# A minibinder against a LAGLIDADG homing endonuclease

The target was a LAGLIDADG homing endonuclease from Priestia koreensis.

Target sequence: MQYRMEIKKERLRDLILACLLAEGEIERGMDGELTLSVEMKCNVLSYLETYISEYDLGESTKMSAKRGQVKITSNDMEAIYASWYQGGFKIFSNRMNPKNMTFQAIILSLNLFGVRKYESLHLKTSIQKEKLPMLTHILRYHIGDVSIVPGQREIKIFNVVQLFGEHINQLTVMDSFYLFRFLSVHDRKKLRA

Starting binder sequence: MSEEEEEEKEEFEKEMEEFMKFIIKKYIKRNNLTEEEAEEEVERLYKIFKRIRKPQLKELFEE

Co-folded model of the target and the binder:
């Protein structure tokens, strides 16, 4: 019971962090409750449904396929908001601590929001632009070769094949199955080598 | 769907299945599962694979 509850909490936190890394936003509603909202393409909703089902997160999530929108609540949302927001703006954390982000949350974010461009994965984010250098430093700790797309709120992970190959033993089976969609025939041959 | 497109889809599905088997084998080794544990896990993981595969095929082969 306690072990399962800890995993459930960790997987919900990973999902919240994955959304915040991209374009998800936490807002306080009329009832005083904080809710994370994020838009998602319809084609990734099945992956997210599988994630929610696997970790029993249904009570914390609400999905609207028609709107392409997901809403998330959590008992920890006040602490997360306090850490990630200043003056209503998403700033990421003010501290350079790699533990403020997890490898699992990064991969989940890429699976949900990533776009492949040539050999790289790109991730659009609503984090304030001046905080992106600190974010890339944290991301490099977890996944290596990361940069900021010049003039954009967008992170570039340089090599999909390298990312997958170097981290294959850290990926869950579910994440590995979904990351497959980013691999060309050529990429898959490289991974075998 | 033309014959050429159907062949392309079938080859893609075969590659997905081969990749799935590769990943499951690594999972079994990583967790040092017994033969009985592995058999149960393969069944569970294959169900997850099927739930994920359908949207990927739709995205790639439907316009």

All structures, and all gains, losses and ties in binding, were computed rather than measured.

## 1. Y27->L

In the starting design, which served as the first baseline, Y27 of the binder's first helix rested against target V173. In the calculations, Y27->L appeared to compromise binding. The variant could not be placed on the target with confidence. Leucine is hydrophobic but shorter than tyrosine, so the reach or flat face of the ring may have mattered.

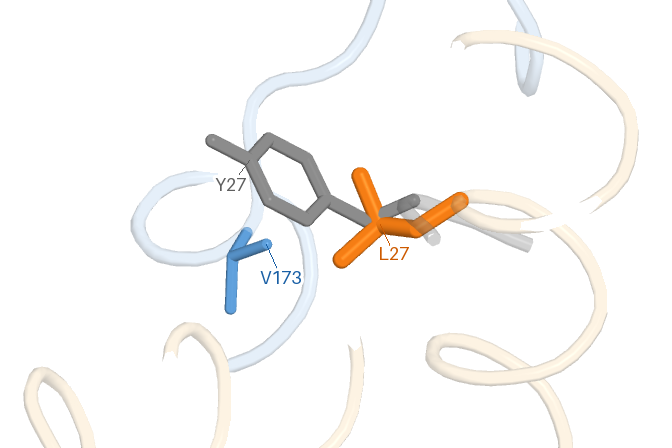
Y27->L beside target V173, with the old side chain in gray, the new one in orange and target residues in blue. These views use one predicted model apiece and draw its polar contacts as dashes; the text counts only contacts that most of the models share.

## 2. F19->K and I52->M

Binder F19, in the first helix, lay against target F164, F180 and L183, while I52, in the second, met target M174, F177 and Y178. The computed verdict on F19->K with I52->M was reduced binding. No reliable binding geometry emerged. A charge among nonpolar groups was a plausible cause, but so was exchanging a branched side chain for flexible methionine.

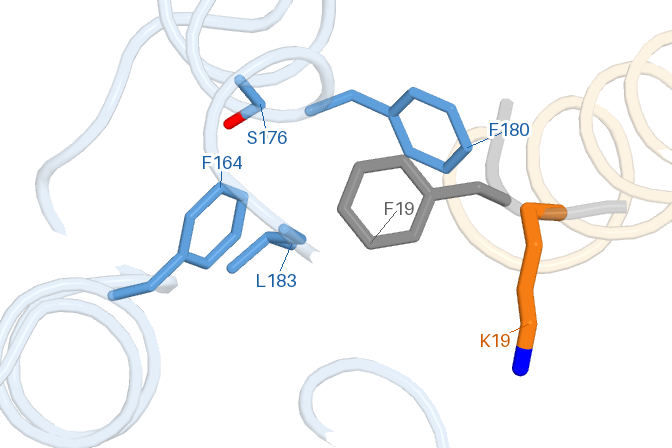
F19->K, laid onto the earlier design's pose, with target F164, S176, F180 and L183.

## 3. K21->E

Binder K21, in the first helix, made no lasting contact with the target. Given K21->E, the binder was predicted to bind about as before. Glutamate also stayed clear of the target, which probably explained why a charge reversal was tolerated. Elsewhere, binder E59 settled against target N43, but the baseline was kept.

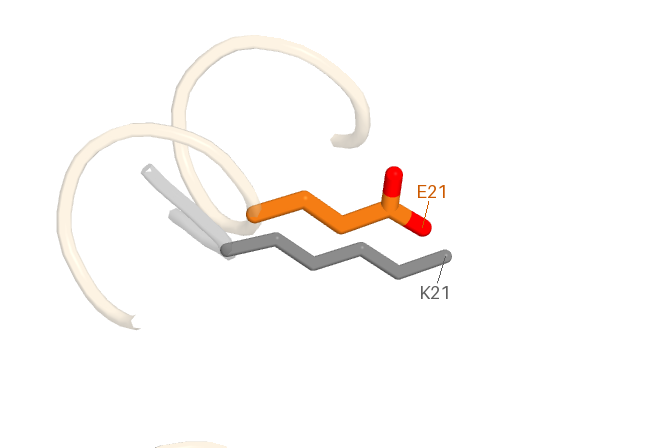
K21->E, with no target residue close enough to be drawn.

## 4. F19->D and I24->R

This variant altered binder F19, with its nonpolar partners, and I24, which touched target F177 from the same helix. The pair F19->D and I24->R was expected to fall behind the baseline. Its position on the target was uncertain. Both mutations put charges where hydrophobic groups had been, and burying either would likely have cost favorable interactions with water.

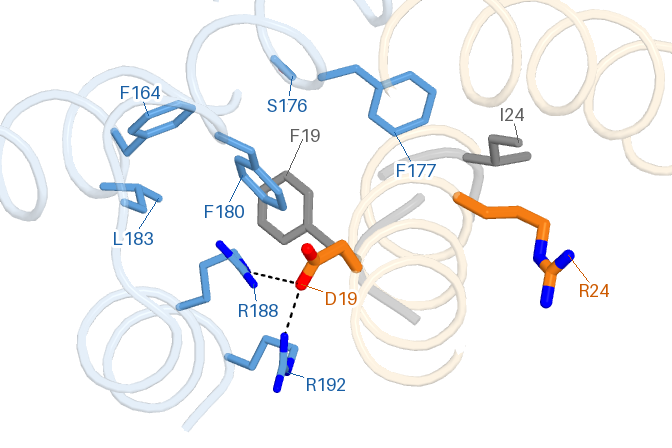
F19->D and I24->R, with nearby target residues including F164, F177, F180 and L183.

## 5. Q56->W

From the second helix, binder Q56 hydrogen-bonded to the backbone of target F177 and Y178 and leaned on Y178 and R181. Q56->W seemed inconsequential for predicted binding. Tryptophan gave up those hydrogen bonds but spread across target F177, Y178, F180 and R181, while binder I52 shifted from target F177 toward Y47. Added packing may have roughly repaid the lost polar interactions. Glutamine was retained.

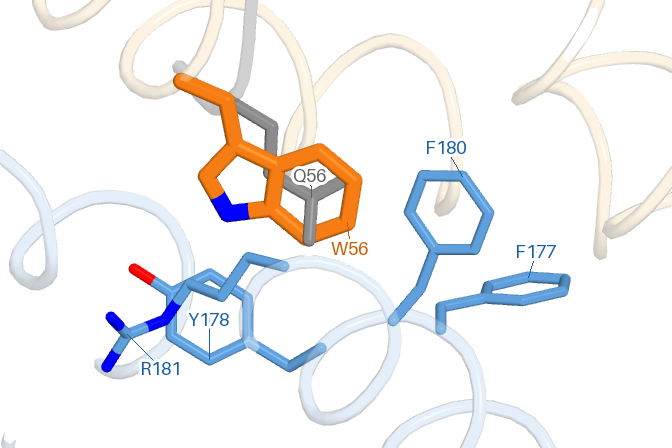
Q56->W among target F177, Y178, F180 and R181.

## 6. E15->D and E59->D

Binder E15, in the first helix, formed a salt bridge with target R188, and E59, in the second, hydrogen-bonded to target N43. In the model, E15->D with E59->D appeared neutral. D15 paired with both R188 and R192 of the target, and D59 kept the bond to N43 while packing against it. Preserving the carboxylates apparently sufficed, but the extra salt bridge brought no net gain, and neither mutation was adopted.

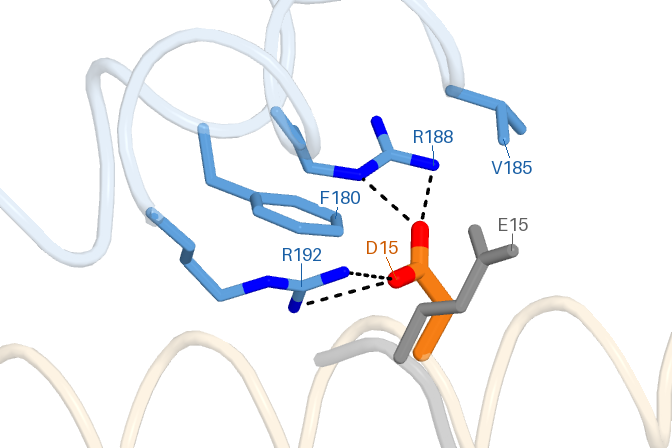
E15->D near target F180, V185, R188 and R192.

## 7. F19->Y and Q56->R

Here binder F19, against target F164, F180 and L183, was changed together with Q56, which bonded to the target backbone. For F19->Y with Q56->R, the prediction was weaker binding. The complex was not modelled with confidence. Tyrosine's hydroxyl may have lacked a partner, or the new arginine may have been repelled by target R181; the variant did not separate these possibilities.

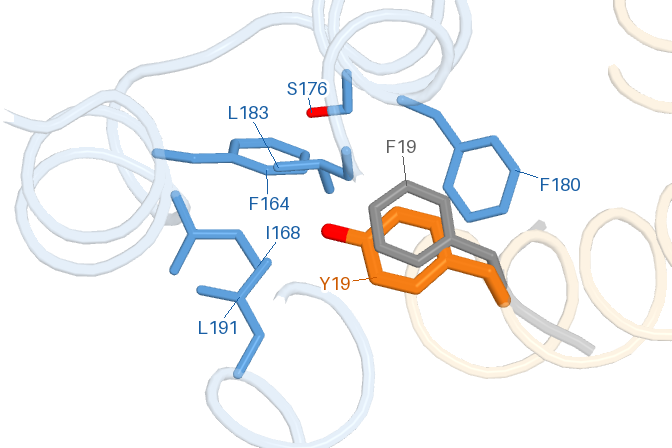
F19->Y with surrounding target residues, including F164, S176, F180 and L183.

## 8. E15->R and R30->S

Binder E15 paired with target R188, while R30, farther along the first helix, lay against target N169 and hydrogen-bonded to its backbone. With E15->R and R30->S, the binder was expected to hold the target less well. No dependable pose was found. Replacing an attraction to R188 with a like charge offered a ready explanation, although shortening R30 could have contributed.

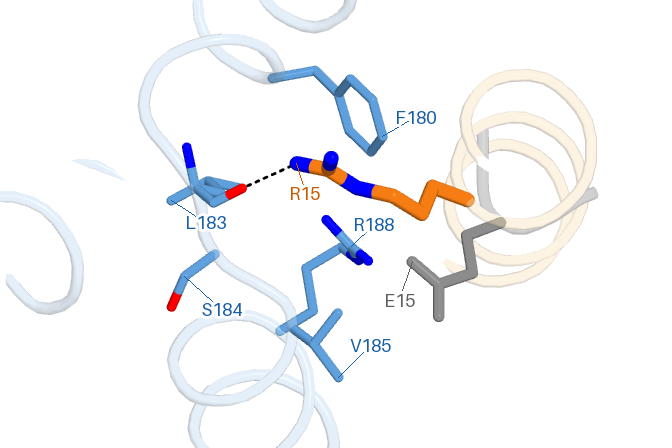
E15->R near target F180, L183, V185 and R188.

## 9. R51->K

In the second helix, binder R51 touched target T50 and made a backbone hydrogen bond to target S46. R51->K came out level with the baseline in the calculations. Lysine only grazed those residues, suggesting that the original contacts contributed little. The baseline kept its arginine.

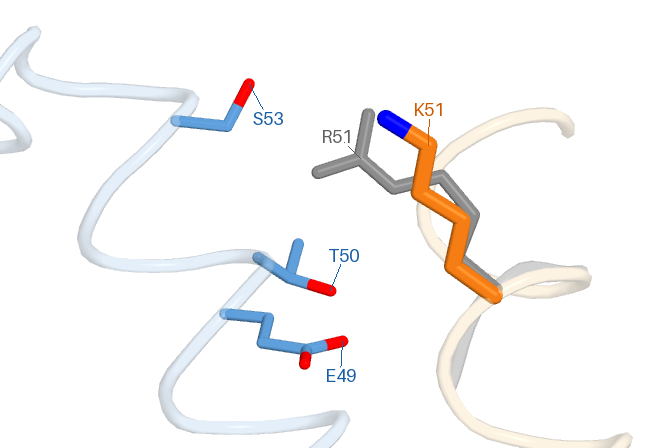
R51->K beside target E49, T50 and S53.

## 10. F19->A

The ring of binder F19, which met target F164, F180 and L183, was reduced to a methyl group. F19->A seemed unfavorable to modelled binding. The binder no longer had a well-defined placement. Because this lone mutation added no charge, it suggested that the site needed to be filled by a large side chain.

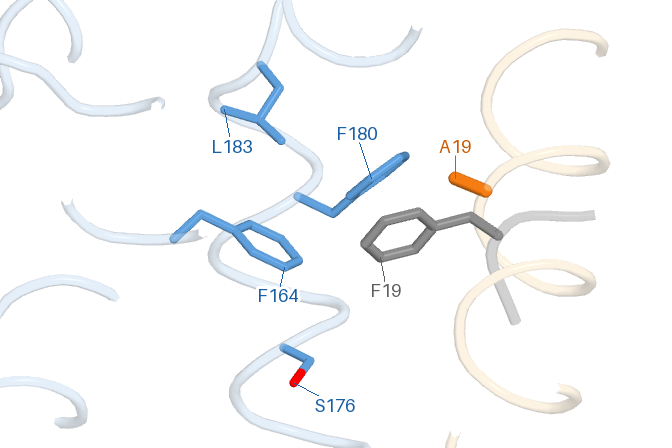
F19->A facing target F164, S176, F180 and L183.

## 11. M20->E

Binder M20, in the first helix, packed against target F177. By computation, M20->E appeared to weaken binding. The resulting pose was too uncertain to interpret. Binder I23, I24, F49 and I52 also gathered around that target ring in the baseline, so a carboxylate probably disrupted a shared hydrophobic cluster.

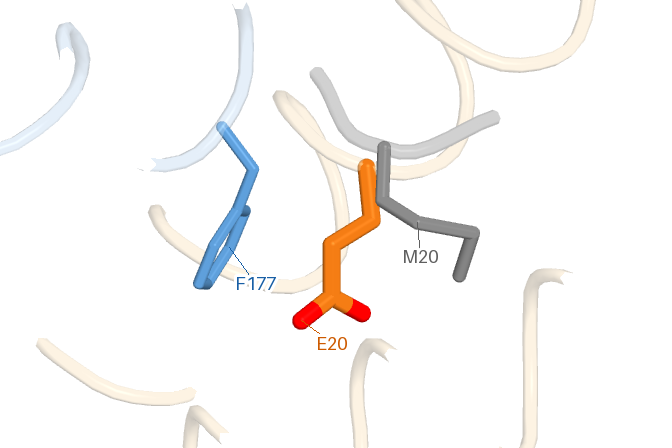
M20->E next to target F177.

## 12. R30->A

Binder R30, with its hydrogen bond to the backbone of target N169, was now changed alone. The verdict on R30->A was no change in predicted binding, and the baseline stood. Alanine made no persistent target contact, so the arginine's interactions seemed dispensable. This pointed toward E15->R as the greater liability in variant 8, though serine and alanine need not behave alike.

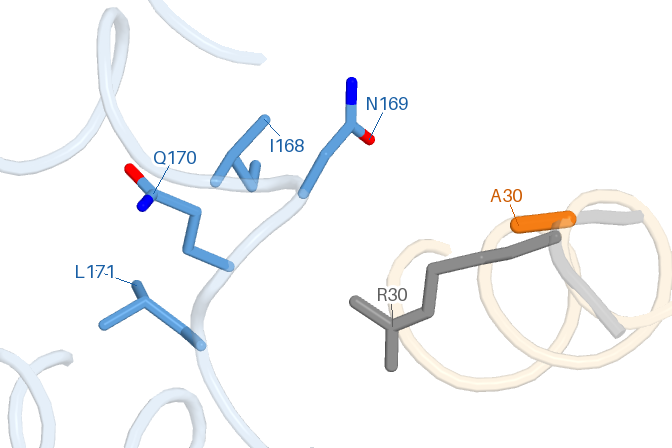
R30->A near target I168, N169, Q170 and L171.

## 13. E59->D

Binder E59 hydrogen-bonded to target N43. With E59->D alone, the binder was expected to bind no differently. Aspartate touched N43 without the hydrogen bond, while binder R30 and R51 gained bonds to the target's I168 backbone and S53, respectively. These polar contacts seemed readily exchangeable, and the mutation was not carried forward.

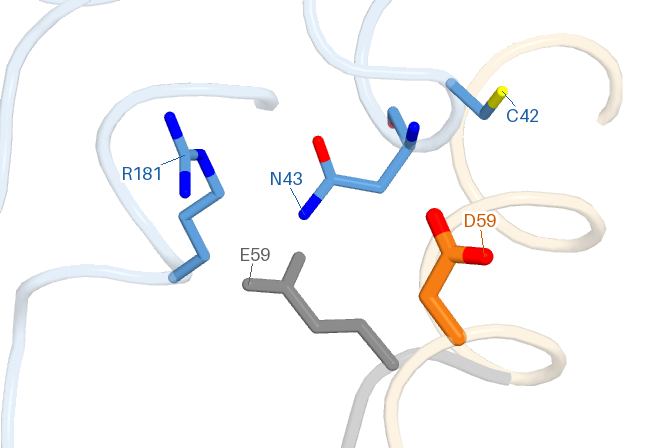
E59->D with target C42, N43 and R181.

## 14. P55->I

Binder P55, in the second helix, rested on target S46. P55->I was predicted to finish ahead of the baseline. Isoleucine kept that contact and reached target Y47, which binder I52 now touched as well; binder E59 also packed against target N43. A larger nonpolar surface against the aromatic ring probably helped, and restoring the backbone NH that proline lacks may have steadied the helix. This variant became the baseline.

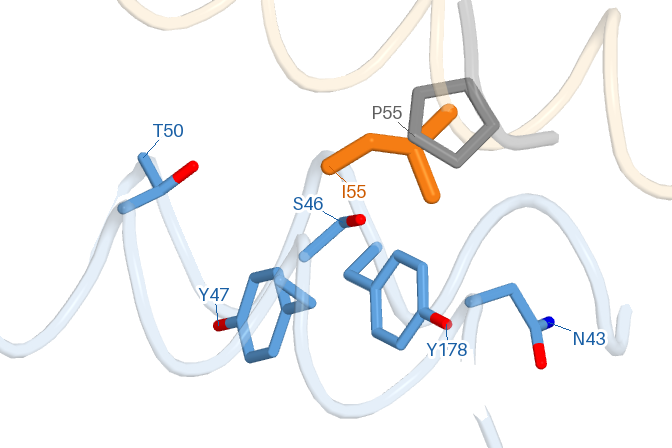
P55->I among target N43, S46, Y47, T50 and Y178.

## 15. Y27->S

In the new baseline, binder Y27 still lay against target V173. Y27->S seemed detrimental to computed binding. Serine scarcely reached V173, and binder R30 stopped packing against target N169, although binder Q56 gained a hydrogen bond to the backbone of target Y178. Together with the leucine result, this suggested that neither a hydroxyl nor a smaller hydrophobic group could replace the ring. Tyrosine stayed.

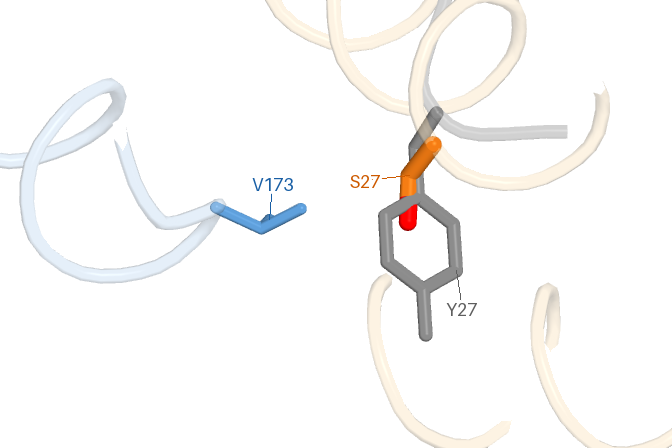
Y27->S beside target V173.

## 16. F19->W

Binder F19 still occupied the patch formed by target F164, F180 and L183. In the calculations, F19->W appeared to boost binding greatly. Tryptophan left F164, retained F180 and L183, and extended to target R188, L191 and R192. It also hydrogen-bonded to the backbone of target S176, while binder E15 gained contact with target F180.

The indole probably suited the site because it combined a broad nonpolar face with an NH donor positioned for a backbone carbonyl. None of the earlier replacements offered that geometry, including tyrosine, whose donor sits at the ring's tip. W19 joined I55 in the baseline.

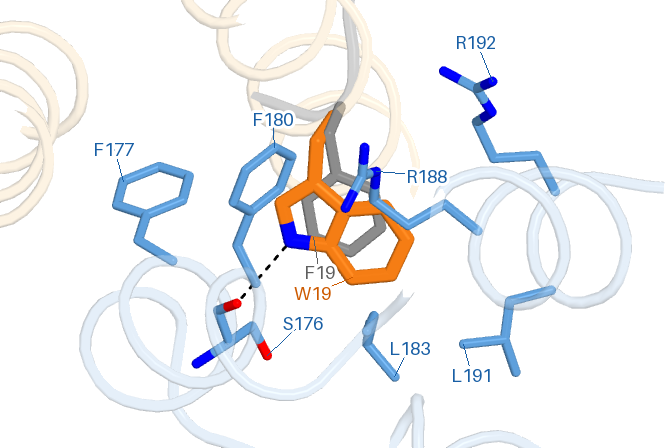
F19->W with target residues including S176, F180, L183, R188, L191 and R192.

## 17. F12->Y and I48->L

Binder F12, in the first helix, touched target F180, and I48, in the second, now met target M174 and F177. The computed verdict on F12->Y with I48->L was improved binding. Y12 remained on F180, while L48 kept M174 and lost F177. These contacts did not explain the gain, and neither mutation could be credited alone. Both were kept.

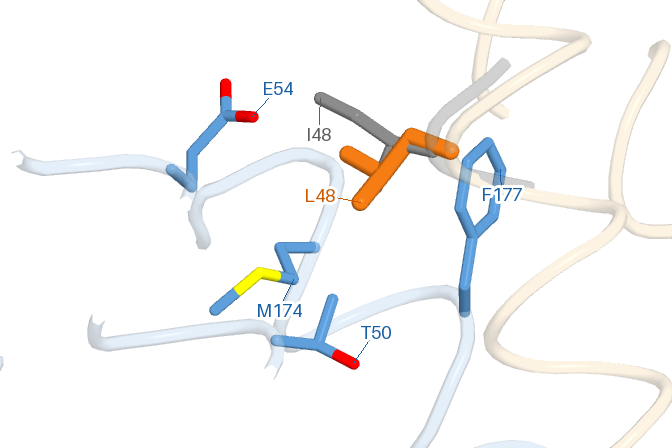
I48->L near target T50, E54, M174 and F177.

## What the target wants from a binder

The best design overall carried F12->Y, F19->W, I48->L and P55->I. It had a confidently modelled interface and was predicted to bind far better than the starting design.

Final binder sequence: MSEEEEEEKEEYEKEMEEWMKFIIKKYIKRNNLTEEEAEEEVERLYKLFKRIRKIQLKELFEE

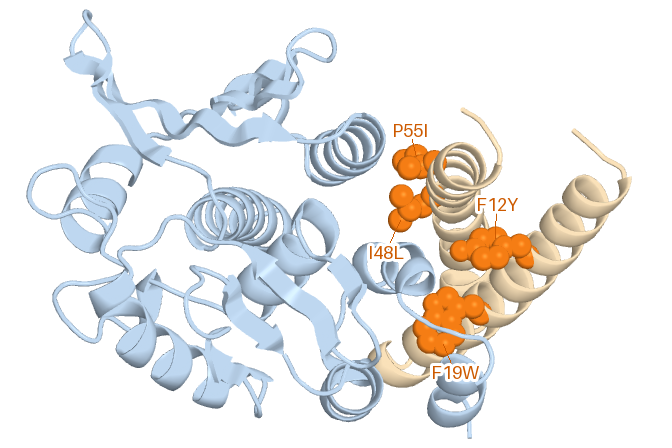
The final complex, with the target in pale blue, the binder in pale orange and side chains that differ from the start as orange spheres.

The predictions favored hydrophobic coverage of the target helix bearing V173, M174, F177 and F180. At binder position 19, they favored tryptophan, which reached from F180 to L191 and bonded to the S176 backbone. They also favored a tyrosine at binder position 27 against target V173, a nonpolar residue at 20 against target F177, and isoleucine at 55 against target Y47. Binder Y12 and L48 were supported only as a pair.

Around this core, an acidic residue at binder position 15 appeared to suit target R188. Binder positions 21, 30, 51 and 59 tolerated the single substitutions tried, and 56 accepted tryptophan, all without predicted gain. The predictions argued against shrinking binder residues 19 or 27, against putting charge into the hydrophobic core and, less directly, against facing the target's arginines with more positive charge.